A tryptophan on a strand, with acidic residues nearby, is the most distinctive residue in this site on a SUKH-4 immunity protein from Deinococcus. The target sequence may represent just one domain, and the binder is a nanobody of 115 residues.

Target sequence: MTKAHEVPWSERLKTYFQNLGWSEGRRVDLTALLTRRTQQGWTPFPAAIAFLEQVEGLGDPATQYFSATCGPDFHQEVRPLERRIGARLFPIGAEDGWMAFLMDEHGRCYACDLPYEVTAFDSLDDLLFSSGGEELILRHPSPDQVEYNELLFRMIEFRHAGCAWHDPAYQAMLRRRLALELSIYRWDHPFVEFKTPYSRPRFGM

Starting nanobody: QVQLVESGGGLVQAGGSLRLSCAASGFTSDIVTMAWYRQAPGKEREWVAAIYIKDGRIKYADSVKGRFTISRDNAKNTVYLQMNSLKPEDTAVYYCYVRDDAHYWGQGTQVTVSA

Structure prediction before any mutation:
């Protein structure tokens, strides 16, 4: 394995992480975090592991925070983006408590307000210093996809509350889920296209 | 060295407007982000709006979208927050945040919106 371990951080990137408490030799045991992420459908890869071993837990959740626990809970939430970029993704952090930072298996980085807005960067430097970003336009999820995602969440909560699978309320949710799955998979249009901030007029005050 | 000076806070009735300013000086690296955060009594600090300088993105929290406008003046290294249609829920200390390679916070300016 010769990839991310052999590519040194820029001096600017070192300074950035040193200001967050990083130092040479830092190495975090990721075992529990990676196990949890695998259970959520994610497949860790060398570039993300190498990075997170150094920076896991650094930063401030209110601004910028680096952790495998950031971003979407379940891998299926990023599959449209993976298809668009042709690579697997792994969460590496977040900004402002909601904009996910993802890394692909080639070390490229993404700032994501999923599923609506994504900016792709050739490197972590470019992501963190807002240089050279390429706007990716992802279609806005269709109303059916939005309802489907919300329904799955409610069904999980319902079961965690101890309700039986035969409960009429649960059965109604299951019937609605199956109807939405048929609608979603038969449509080639699961997202409504959304203009990104780059398409908006800038305030010229 | 690095200084952030906020101004423009105050007391205003619901439905009113205020304009916050934050003058940034002393930076030796290119500024990457300028933003506003706020902290209401008994709550955690929350993000309000941001400008990402080099790629030009502007972002707002859902709670202020359509009512607040973030902008900046490059010549003065100053970021503004125009707050319109203010609600009592907007009552908070508002903090300027500016980042280059390091994170910098202003001392905060109080905004109080009365019913």
């Amino acid at each position: 394995m010769t990839k991310a371990h052999e590519v040194p951080w820029s001096e600017r990137l070192k300074t950035y992480f040193q200001n967050l408490g990083w130092s040479e030799g830092r190495r975090v045991d990721l075992t529990a975090l990676l196990t949890r992420r695998t259970q959520q459908g994610w497949t860790p890869f060398p570039a993300a592991i190498a990075f997170l071993e150094q920076v896991e837990g650094l930063g401030d959740p209110a601004t910028q925070y680096f952790s495998a626990t950031c971003g979407p809970d379940f891998h299926q939430e990023v599959r449209p983006l993976e298809r668009r970029i042709g690579a697997r993704l792994f969460p590496i952090g977040a900004e402002d408590g909601w904009m996910a930072f993802l890394m692909d298996e080639h070390g490229r980085c993404y700032a994501c307000d999923l599923p609506y807005e994504v900016t792709a960067f050739d490197s972590l430097d470019d992501l963190l210093f807002s240089s050279g970003g390429e706007e990716l336009i992802l279609r806005h999820p269709s109303p059916d996809q939005v309802e489907y995602n919300e329904l799955l969440f409610r069904m999980i909560e319902f079961r965690h509350a101890g309700c039986a699978w035969h409960d009429p309320a649960y059965q109604a949710m299951l019937r609605r889920r199956l109807a939405l799955e048929l609608s979603i998979y038969r449509w080639d249009h699961p997202f409504v296209e959304f203009k990104t901030p780059y398409s908006r007029p800038r305030f010229g005050m | 060295q690095v200084q952030l000076v906020e101004s423009g806070g105050g007391l205003v009735q619901a439905g009113g407007s205020l304009r916050l300013s934050c003058a940034a000086s002393g930076f030796t690296s290119d500024i990457v982000t300028m933003a506003w955060y706020r902290q209401a009594p008994g709550k955690e600090r929350e993000w309000v709006a941001a400008i990402y300088i080099k790629d030009g993105r502007i972002k707002y929290a859902d709670s202020v979208k359509g009512r607040f406008t973030i902008s900046r003046d490059n010549a003065k290294n100053t970021v503004y927050l125009q707050m319109n249609s203010l609600k009592p829920e907007d009552t908070a200390v508002y903090y300027c945040y500016v980042r280059d390679d390091a994170h910098y916070w202003g001392q905060g300016t109080q905004v109080t919106v009365s019913a």

Numbering runs sequentially along each chain, not by an antibody scheme. The site's tryptophan is Trp98, accompanied by Glu95, Asp96 and Glu117, while target helices supply Arg12, Tyr16 and Phe129. All structures and outcomes here are computed, and none has been confirmed by experiment. Each candidate carries substitutions in the nanobody and is compared with the template, the best design up to that point.

In the binder's CDR2, Tyr52 packs on the target's Glu95 and hydrogen-bonds to Asp96, while Lys54 rests on the target's Ser130, near the like charge of Arg12. Is predicted binding preserved, improved or reduced following Tyr52→Trp + Lys54→Arg?

Reduced. The candidate has no reliable pose, so there are no new contacts to explain the drop, and neither substitution can be singled out.

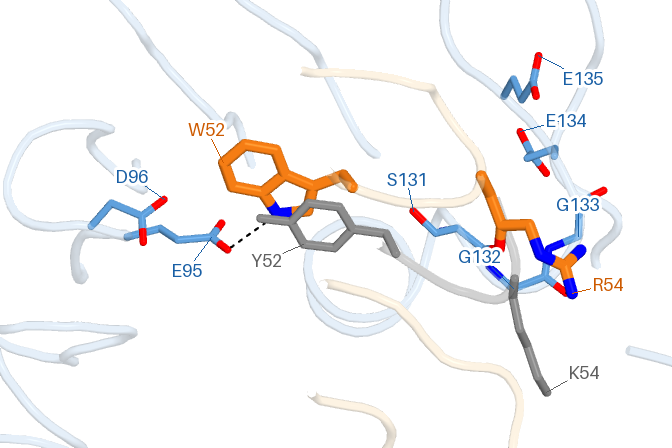
Tyr52→Trp + Lys54→Arg near Glu95 and Asp96, with old side chains in gray, new ones in orange and target residues in blue. In every panel, a dashed line is a polar contact in that particular model; the text goes by what most predictions agree on, which may be fewer bonds.

Asp30 in CDR1 makes a backbone hydrogen bond with the target's Arg12, and Lys59 in CDR2 lies on the target's Trp98 while forming a salt bridge with Glu117. Would Asp30→Ser + Lys59→Arg help or hurt the modelled interaction?

It would hurt, and the binder's placement becomes uncertain. Arginine keeps lysine's charge but has a broader tip that may fit less well, though the loss of Asp30 could equally be responsible.

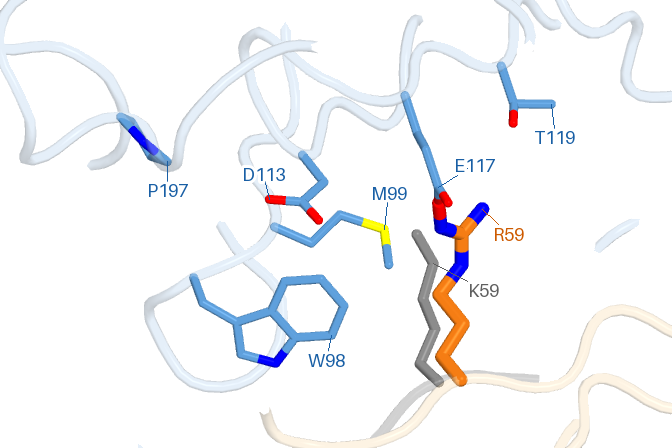
Lys59→Arg with the target's Trp98, Asp113 and Glu117.

Ile53 in CDR2 has no steady contact with the target. How does Ile53→Glu change predicted affinity?

It probably lowers it. No dependable pose emerges, and with no contact to lose, the cause is unclear.

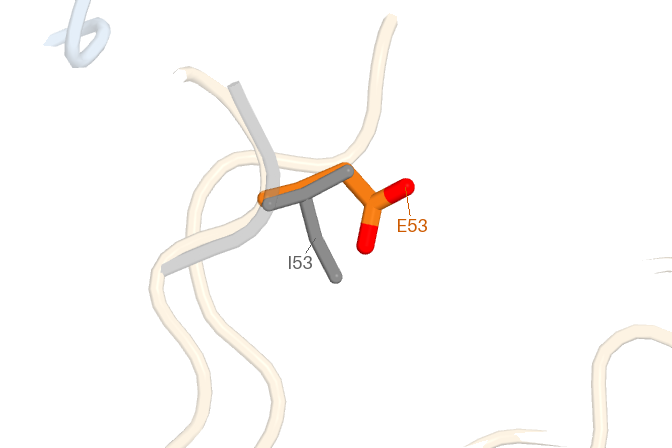
Ile53→Glu, with no target residue close enough to be drawn.

Neither Ser29 nor Thr33, both in CDR1, touches the target consistently. Is the Ser29→Phe + Thr33→Val candidate predicted to be a stronger or weaker binder than the template?

Weaker. Two small polar side chains become hydrophobic, but the complex is too uncertain to show why that matters.

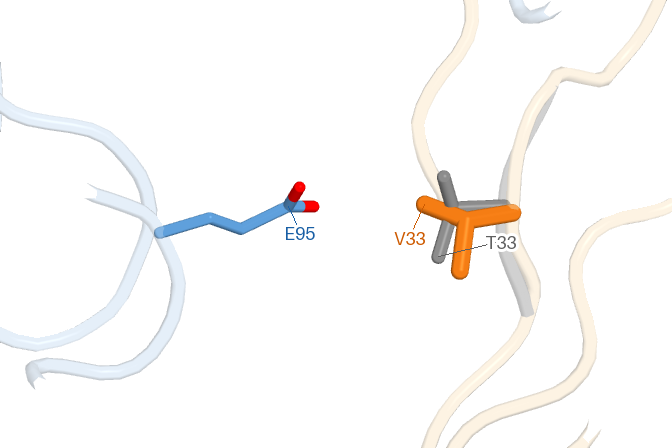
Thr33→Val beside the target's Glu95.

Lys54 still sits by the target's Ser130 and Arg12, and its neighbor Asp55 only grazes the target's Phe121 and Ser130. After Lys54→Arg + Asp55→Ile, is computed binding preserved, improved or reduced?

Greatly improved, and this candidate becomes the template. The pose shifts, with Arg54 forming a salt bridge to the target's Glu95, hydrogen-bonding to the Leu127 backbone and packing on Leu128. Ile55 settles on the target's Thr119 and Phe121. Binder Tyr52 gains contacts with Trp98, while binder Tyr37 and Asp101 each lose a hydrogen bond. Pairing a positive charge with an acid and a hydrophobic side chain with an aromatic ring plausibly explains the gain, although the credit belongs to the pair.

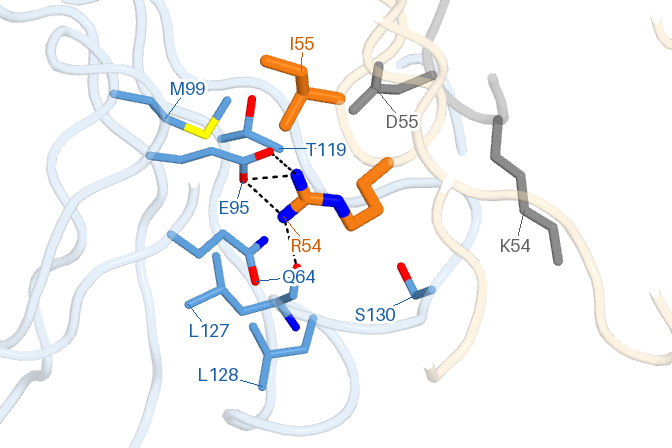
Lys54→Arg + Asp55→Ile among the target's Glu95, Thr119, Leu127 and Leu128.

Tyr52 now packs against the target's Glu95, Asp96, Trp98 and Met99, with hydrogen bonds to Asp96 and Trp98. Arg54 holds the target's Glu95, Leu127 and Leu128. Is Tyr52→Leu + Arg54→His expected to help or hurt the interaction?

To hurt it badly, leaving no credible pose. Leucine lacks a ring and a polar group, and histidine is short and mostly uncharged, so both sets of contacts may suffer.

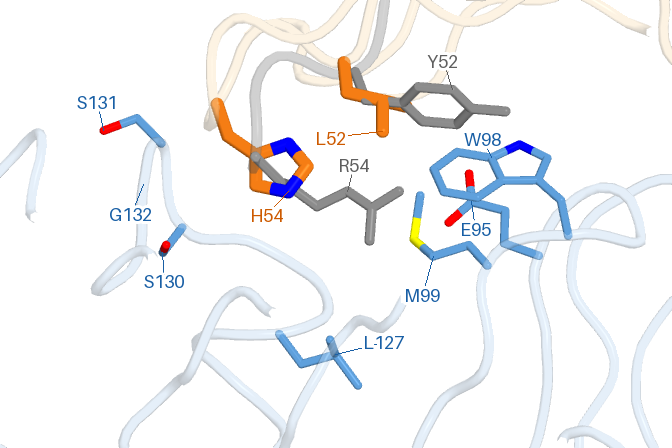
Tyr52→Leu + Arg54→His near the target's Glu95, Trp98 and Leu127.

His103 in CDR3 leans on the target's Tyr16 and Gln64. What does His103→Trp do to predicted affinity?

It probably leaves it unchanged, and the template keeps histidine. The larger ring stays on Tyr16 and reaches the target's Asn19 and Leu20 but gives up Gln64, apparently an even trade.

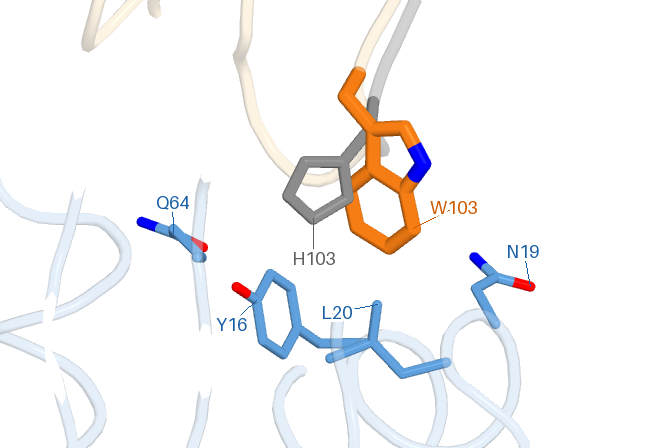
His103→Trp with the target's Tyr16, Asn19, Leu20 and Gln64.

Ile55 packs on the target's Thr119 and Phe121, and Arg99 in CDR3 hydrogen-bonds to the backbone of the target's Leu128. Should Ile55→Tyr + Arg99→Glu give a stronger or weaker binder in the prediction?

Much weaker, with no settled pose. Glutamate cannot donate that hydrogen bond and brings negative charge to an acidic site, which is a plausible cause, but the bulkier tyrosine may also contribute.

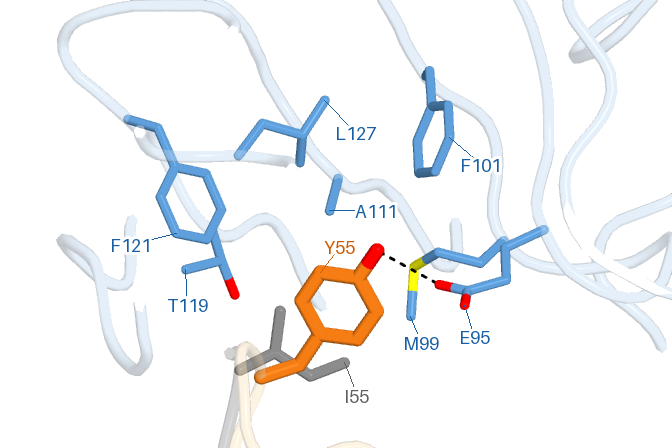
Ile55→Tyr among the target's Met99, Thr119 and Phe121.

Tyr97 in CDR3 makes only glancing contact with the target's Thr63. Does Tyr97→Arg preserve, improve or reduce predicted binding?

It improves it, and Arg97 joins the template. The arginine packs on Thr63 and forms salt bridges with the target's Glu95 and Asp96. Binder Arg99 gains a hydrogen bond to Tyr16, while binder Tyr52 stops packing on Glu95. This substitution comes alone, so the gain is its own, most likely because a long, positive side chain can engage both acids.

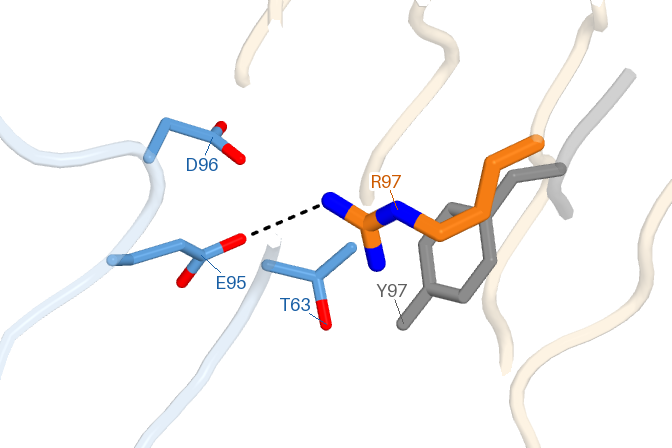
Tyr97→Arg with the target's Thr63, Glu95 and Asp96.

Tyr52 hydrogen-bonds to the target's Asp96 and Trp98 and packs on Trp98 and Met99. Lys59 also lies on Trp98, bridging to the target's Asp113 and Glu117. Would Tyr52→Leu + Lys59→Asn help or hurt in the model?

It would hurt severely, and the binder finds no convincing position. Both residues touching Trp98 become smaller and the charge for two salt bridges disappears, any of which could explain the loss.

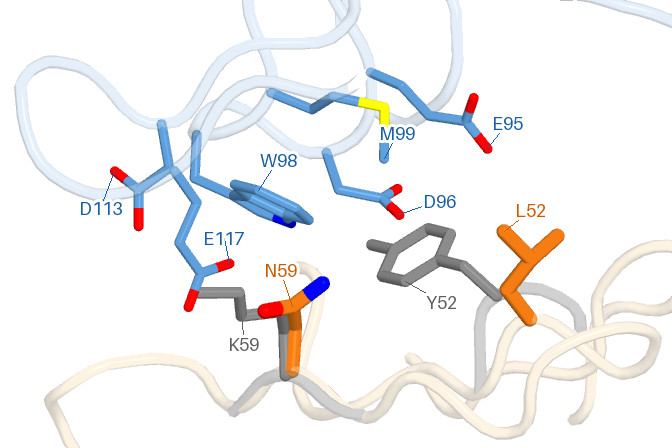
Tyr52→Leu + Lys59→Asn near the target's Trp98, Asp113 and Glu117.

The template retains those same Tyr52 and Lys59 contacts around the target's Trp98. How does Tyr52→Phe + Lys59→Val alter the expected affinity?

It probably lowers it sharply, again without a trustworthy pose. Keeping a ring at position 52 is not sufficient here, perhaps because neither new side chain can make the polar contacts of the old one.

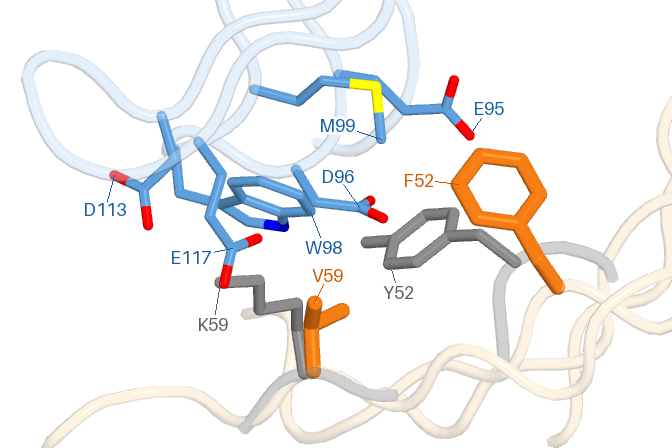
Tyr52→Phe + Lys59→Val near the target's Asp96, Trp98 and Glu117.

Tyr52 has its hydrogen bonds to the target's Asp96 and Trp98, while Gly56 in CDR2 just brushes the target's Glu134. Is the Tyr52→Phe + Gly56→Tyr candidate a stronger or weaker predicted binder?

Far weaker. Phe52 packs on the target's Glu95, Asp96, Trp98 and Met99 but makes no hydrogen bonds, and Tyr56 finds no steady partner. A few contacts appear elsewhere without rescuing the candidate. The missing hydroxyl may matter, as may replacing a flexible loop glycine with a bulky residue.

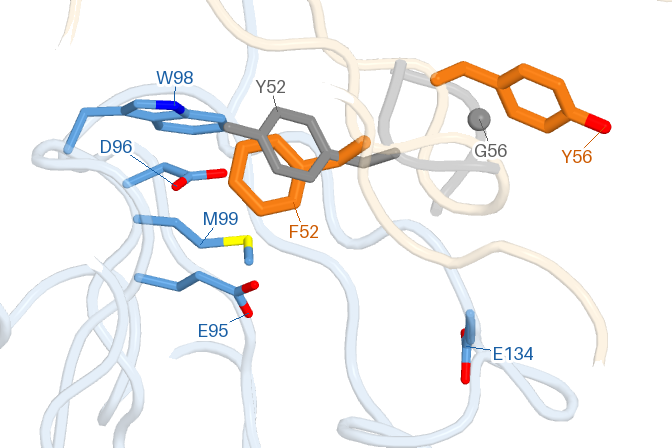
Tyr52→Phe + Gly56→Tyr with the target's Asp96, Trp98, Met99 and Glu134.

In this template, Arg54 hydrogen-bonds to the target's Leu127 backbone and rests on Ser130. Ile55 touches the target's Phe121 and has a backbone hydrogen bond with Glu134. Is modelled binding preserved, improved or reduced by Arg54→Gln + Ile55→Tyr?

Greatly reduced. Gln54 keeps only the Ser130 contact, while Tyr55 hydrogen-bonds to the target's Glu95 and packs on Met99, Ala111 and Phe121. The pose shifts, and binder Arg99 and His103 both lose hydrogen bonds to Tyr16. Accommodating the tyrosine may cost contacts across the interface, though the loss of arginine could matter as much.

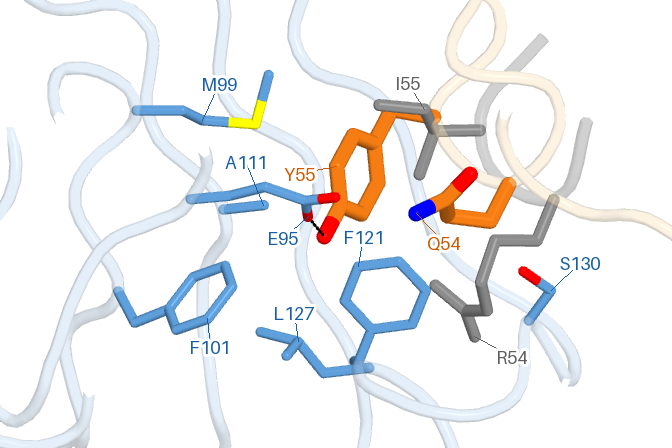
Arg54→Gln + Ile55→Tyr among the target's Glu95, Met99, Phe121 and Ser130.

Tyr52 sits against the target's Asp96, Trp98 and Met99. Arg57, also in CDR2, packs and forms a salt bridge with the target's Glu117 and hydrogen-bonds to Thr119. Would Tyr52→Trp + Arg57→Ile help or hurt predicted binding?

Neither, really, so the template stands. In a shifted pose, Trp52 packs on the target's Glu95, Met99 and Phe101, and Ile57 on Trp98. Binder Arg99 gains a salt bridge to Glu95. These additions may offset the polar contacts lost at both positions.

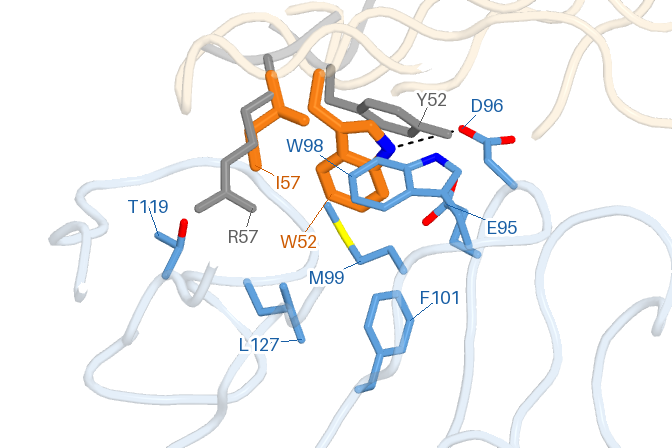
Tyr52→Trp + Arg57→Ile with the target's Glu95, Trp98, Met99 and Phe101.

Tyr52 still contacts the target's Asp96, Trp98 and Met99, and Ile53 scarcely reaches the target's Glu134. How does Tyr52→Trp + Ile53→Glu change computed affinity?

It probably raises it, and both substitutions enter the template. Trp52 packs on Trp98 and Met99 and hydrogen-bonds to the target's Ser130, while Glu53 has no stable contact. Binder Trp47, Lys59 and Arg99 add packing on Gly97, Asp113 and Glu95, respectively. A broad ring with a hydrogen-bond donor may suit this spot, but its effect is not isolated. Both substitutions appear in weaker candidates made from the starting design, so their value seems to depend on context.

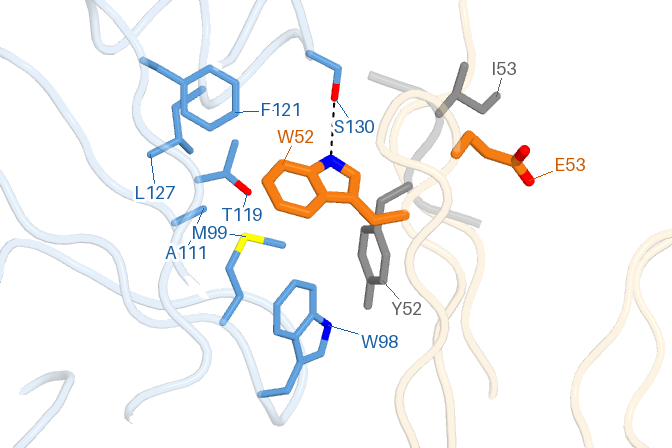
Tyr52→Trp + Ile53→Glu near the target's Trp98, Met99 and Ser130.

Asp101 in CDR3 forms a salt bridge with the target's Arg12 and packs on Phe129. Does Asp101→Tyr make a stronger or weaker binder than the template, as predicted?

Weaker. Tyr101 touches both residues and hydrogen-bonds to Arg12, but the salt bridge is gone. Binder Thr33 and Trp52 gain hydrogen bonds to Asp96, while Arg99 loses its packing on Glu95. The likely lesson is that Arg12 is better served by an opposite charge than by a neutral ring.

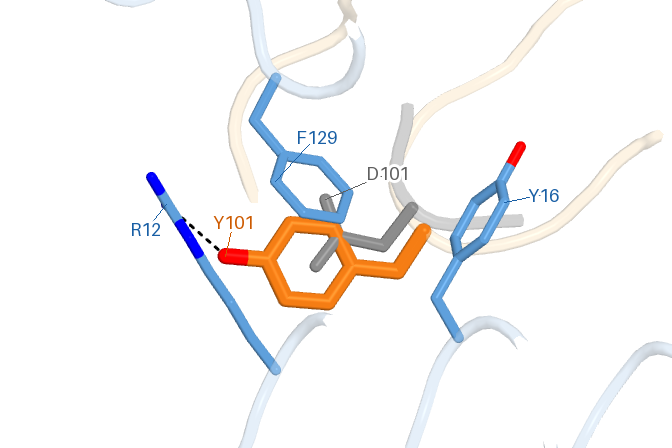
Asp101→Tyr with the target's Arg12, Tyr16 and Phe129.

Arg99 packs and forms a salt bridge with the target's Glu95 and hydrogen-bonds to the Leu128 backbone. His103 hydrogen-bonds to the target's Tyr16 and touches Gln64. Following Arg99→Asn + His103→Asp, is predicted binding preserved, improved or reduced?

Greatly reduced, and the pose is unresolved. The pair removes a positive charge and adds a negative one, which probably suits this acidic site poorly.

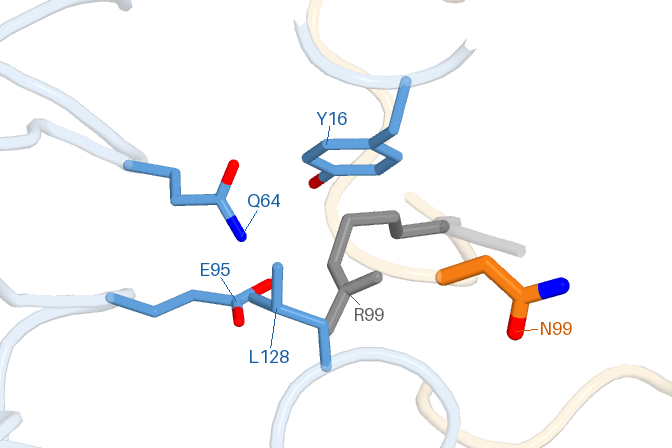
Arg99→Asn near the target's Glu95 and Leu128.

Thr33 in CDR1 now hydrogen-bonds to the target's Glu95, the acid that Arg99 engages along with the Leu128 backbone. Would Thr33→Arg + Arg99→Gln help or hurt the computed interaction?

It would hurt greatly, with no well-defined complex. Net charge is unchanged, which suggests that the placement of the arginine matters, although crowding at position 33 is another possible cause.

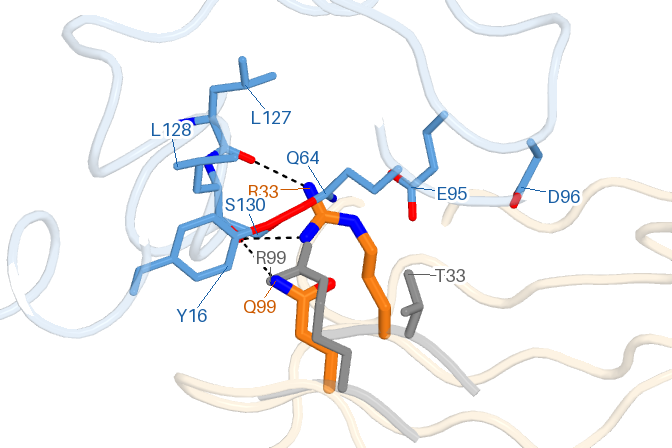
Thr33→Arg + Arg99→Gln near the target's Glu95, Asp96 and Leu128.

The best design overall carries Tyr52→Trp + Ile53→Glu + Lys54→Arg + Asp55→Ile + Tyr97→Arg. It is predicted to bind far better than the starting nanobody, with a confidently modelled interface.

Final nanobody: QVQLVESGGGLVQAGGSLRLSCAASGFTSDIVTMAWYRQAPGKEREWVAAIWERIGRIKYADSVKGRFTISRDNAKNTVYLQMNSLKPEDTAVYYCRVRDDAHYWGQGTQVTVSA

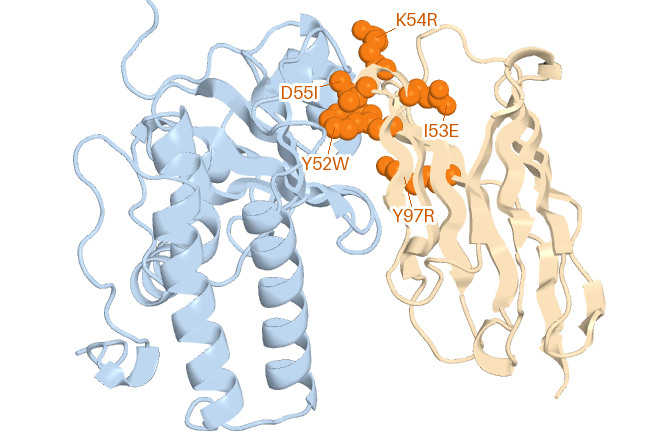
The final complex, with the target in pale blue, the binder in pale orange and side chains that differ from the start as orange spheres.

The predictions favor a binder that meets this target's acids with long, positive side chains. Arg97 pairs with the target's Glu95 and Asp96, Arg99 with Glu95, Lys59 with Asp113 and Glu117, and Arg57 with Glu117 and Glu135. The target's Arg12 calls for the reverse charge, supplied by Asp101, which joins binder Val32 against Phe129.

Around the target's Trp98 and Met99, they favor an aromatic residue able to donate a hydrogen bond at position 52, supported by framework Trp47. Framework Tyr37 and Trp105 cover the target's Thr63. Arg54 and Ile55 are favored as a pair, although in the final model Arg54 contacts Ser130 and Ile55 has no steady partner. Position 103 accepts histidine or tryptophan.

The predictions argue against trading away the charge at 101. Less certainly, because these substitutions come only in pairs, they also discourage replacing Arg54, Lys59 or Arg99, putting leucine or phenylalanine at 52, and placing tyrosine at 55 or 56.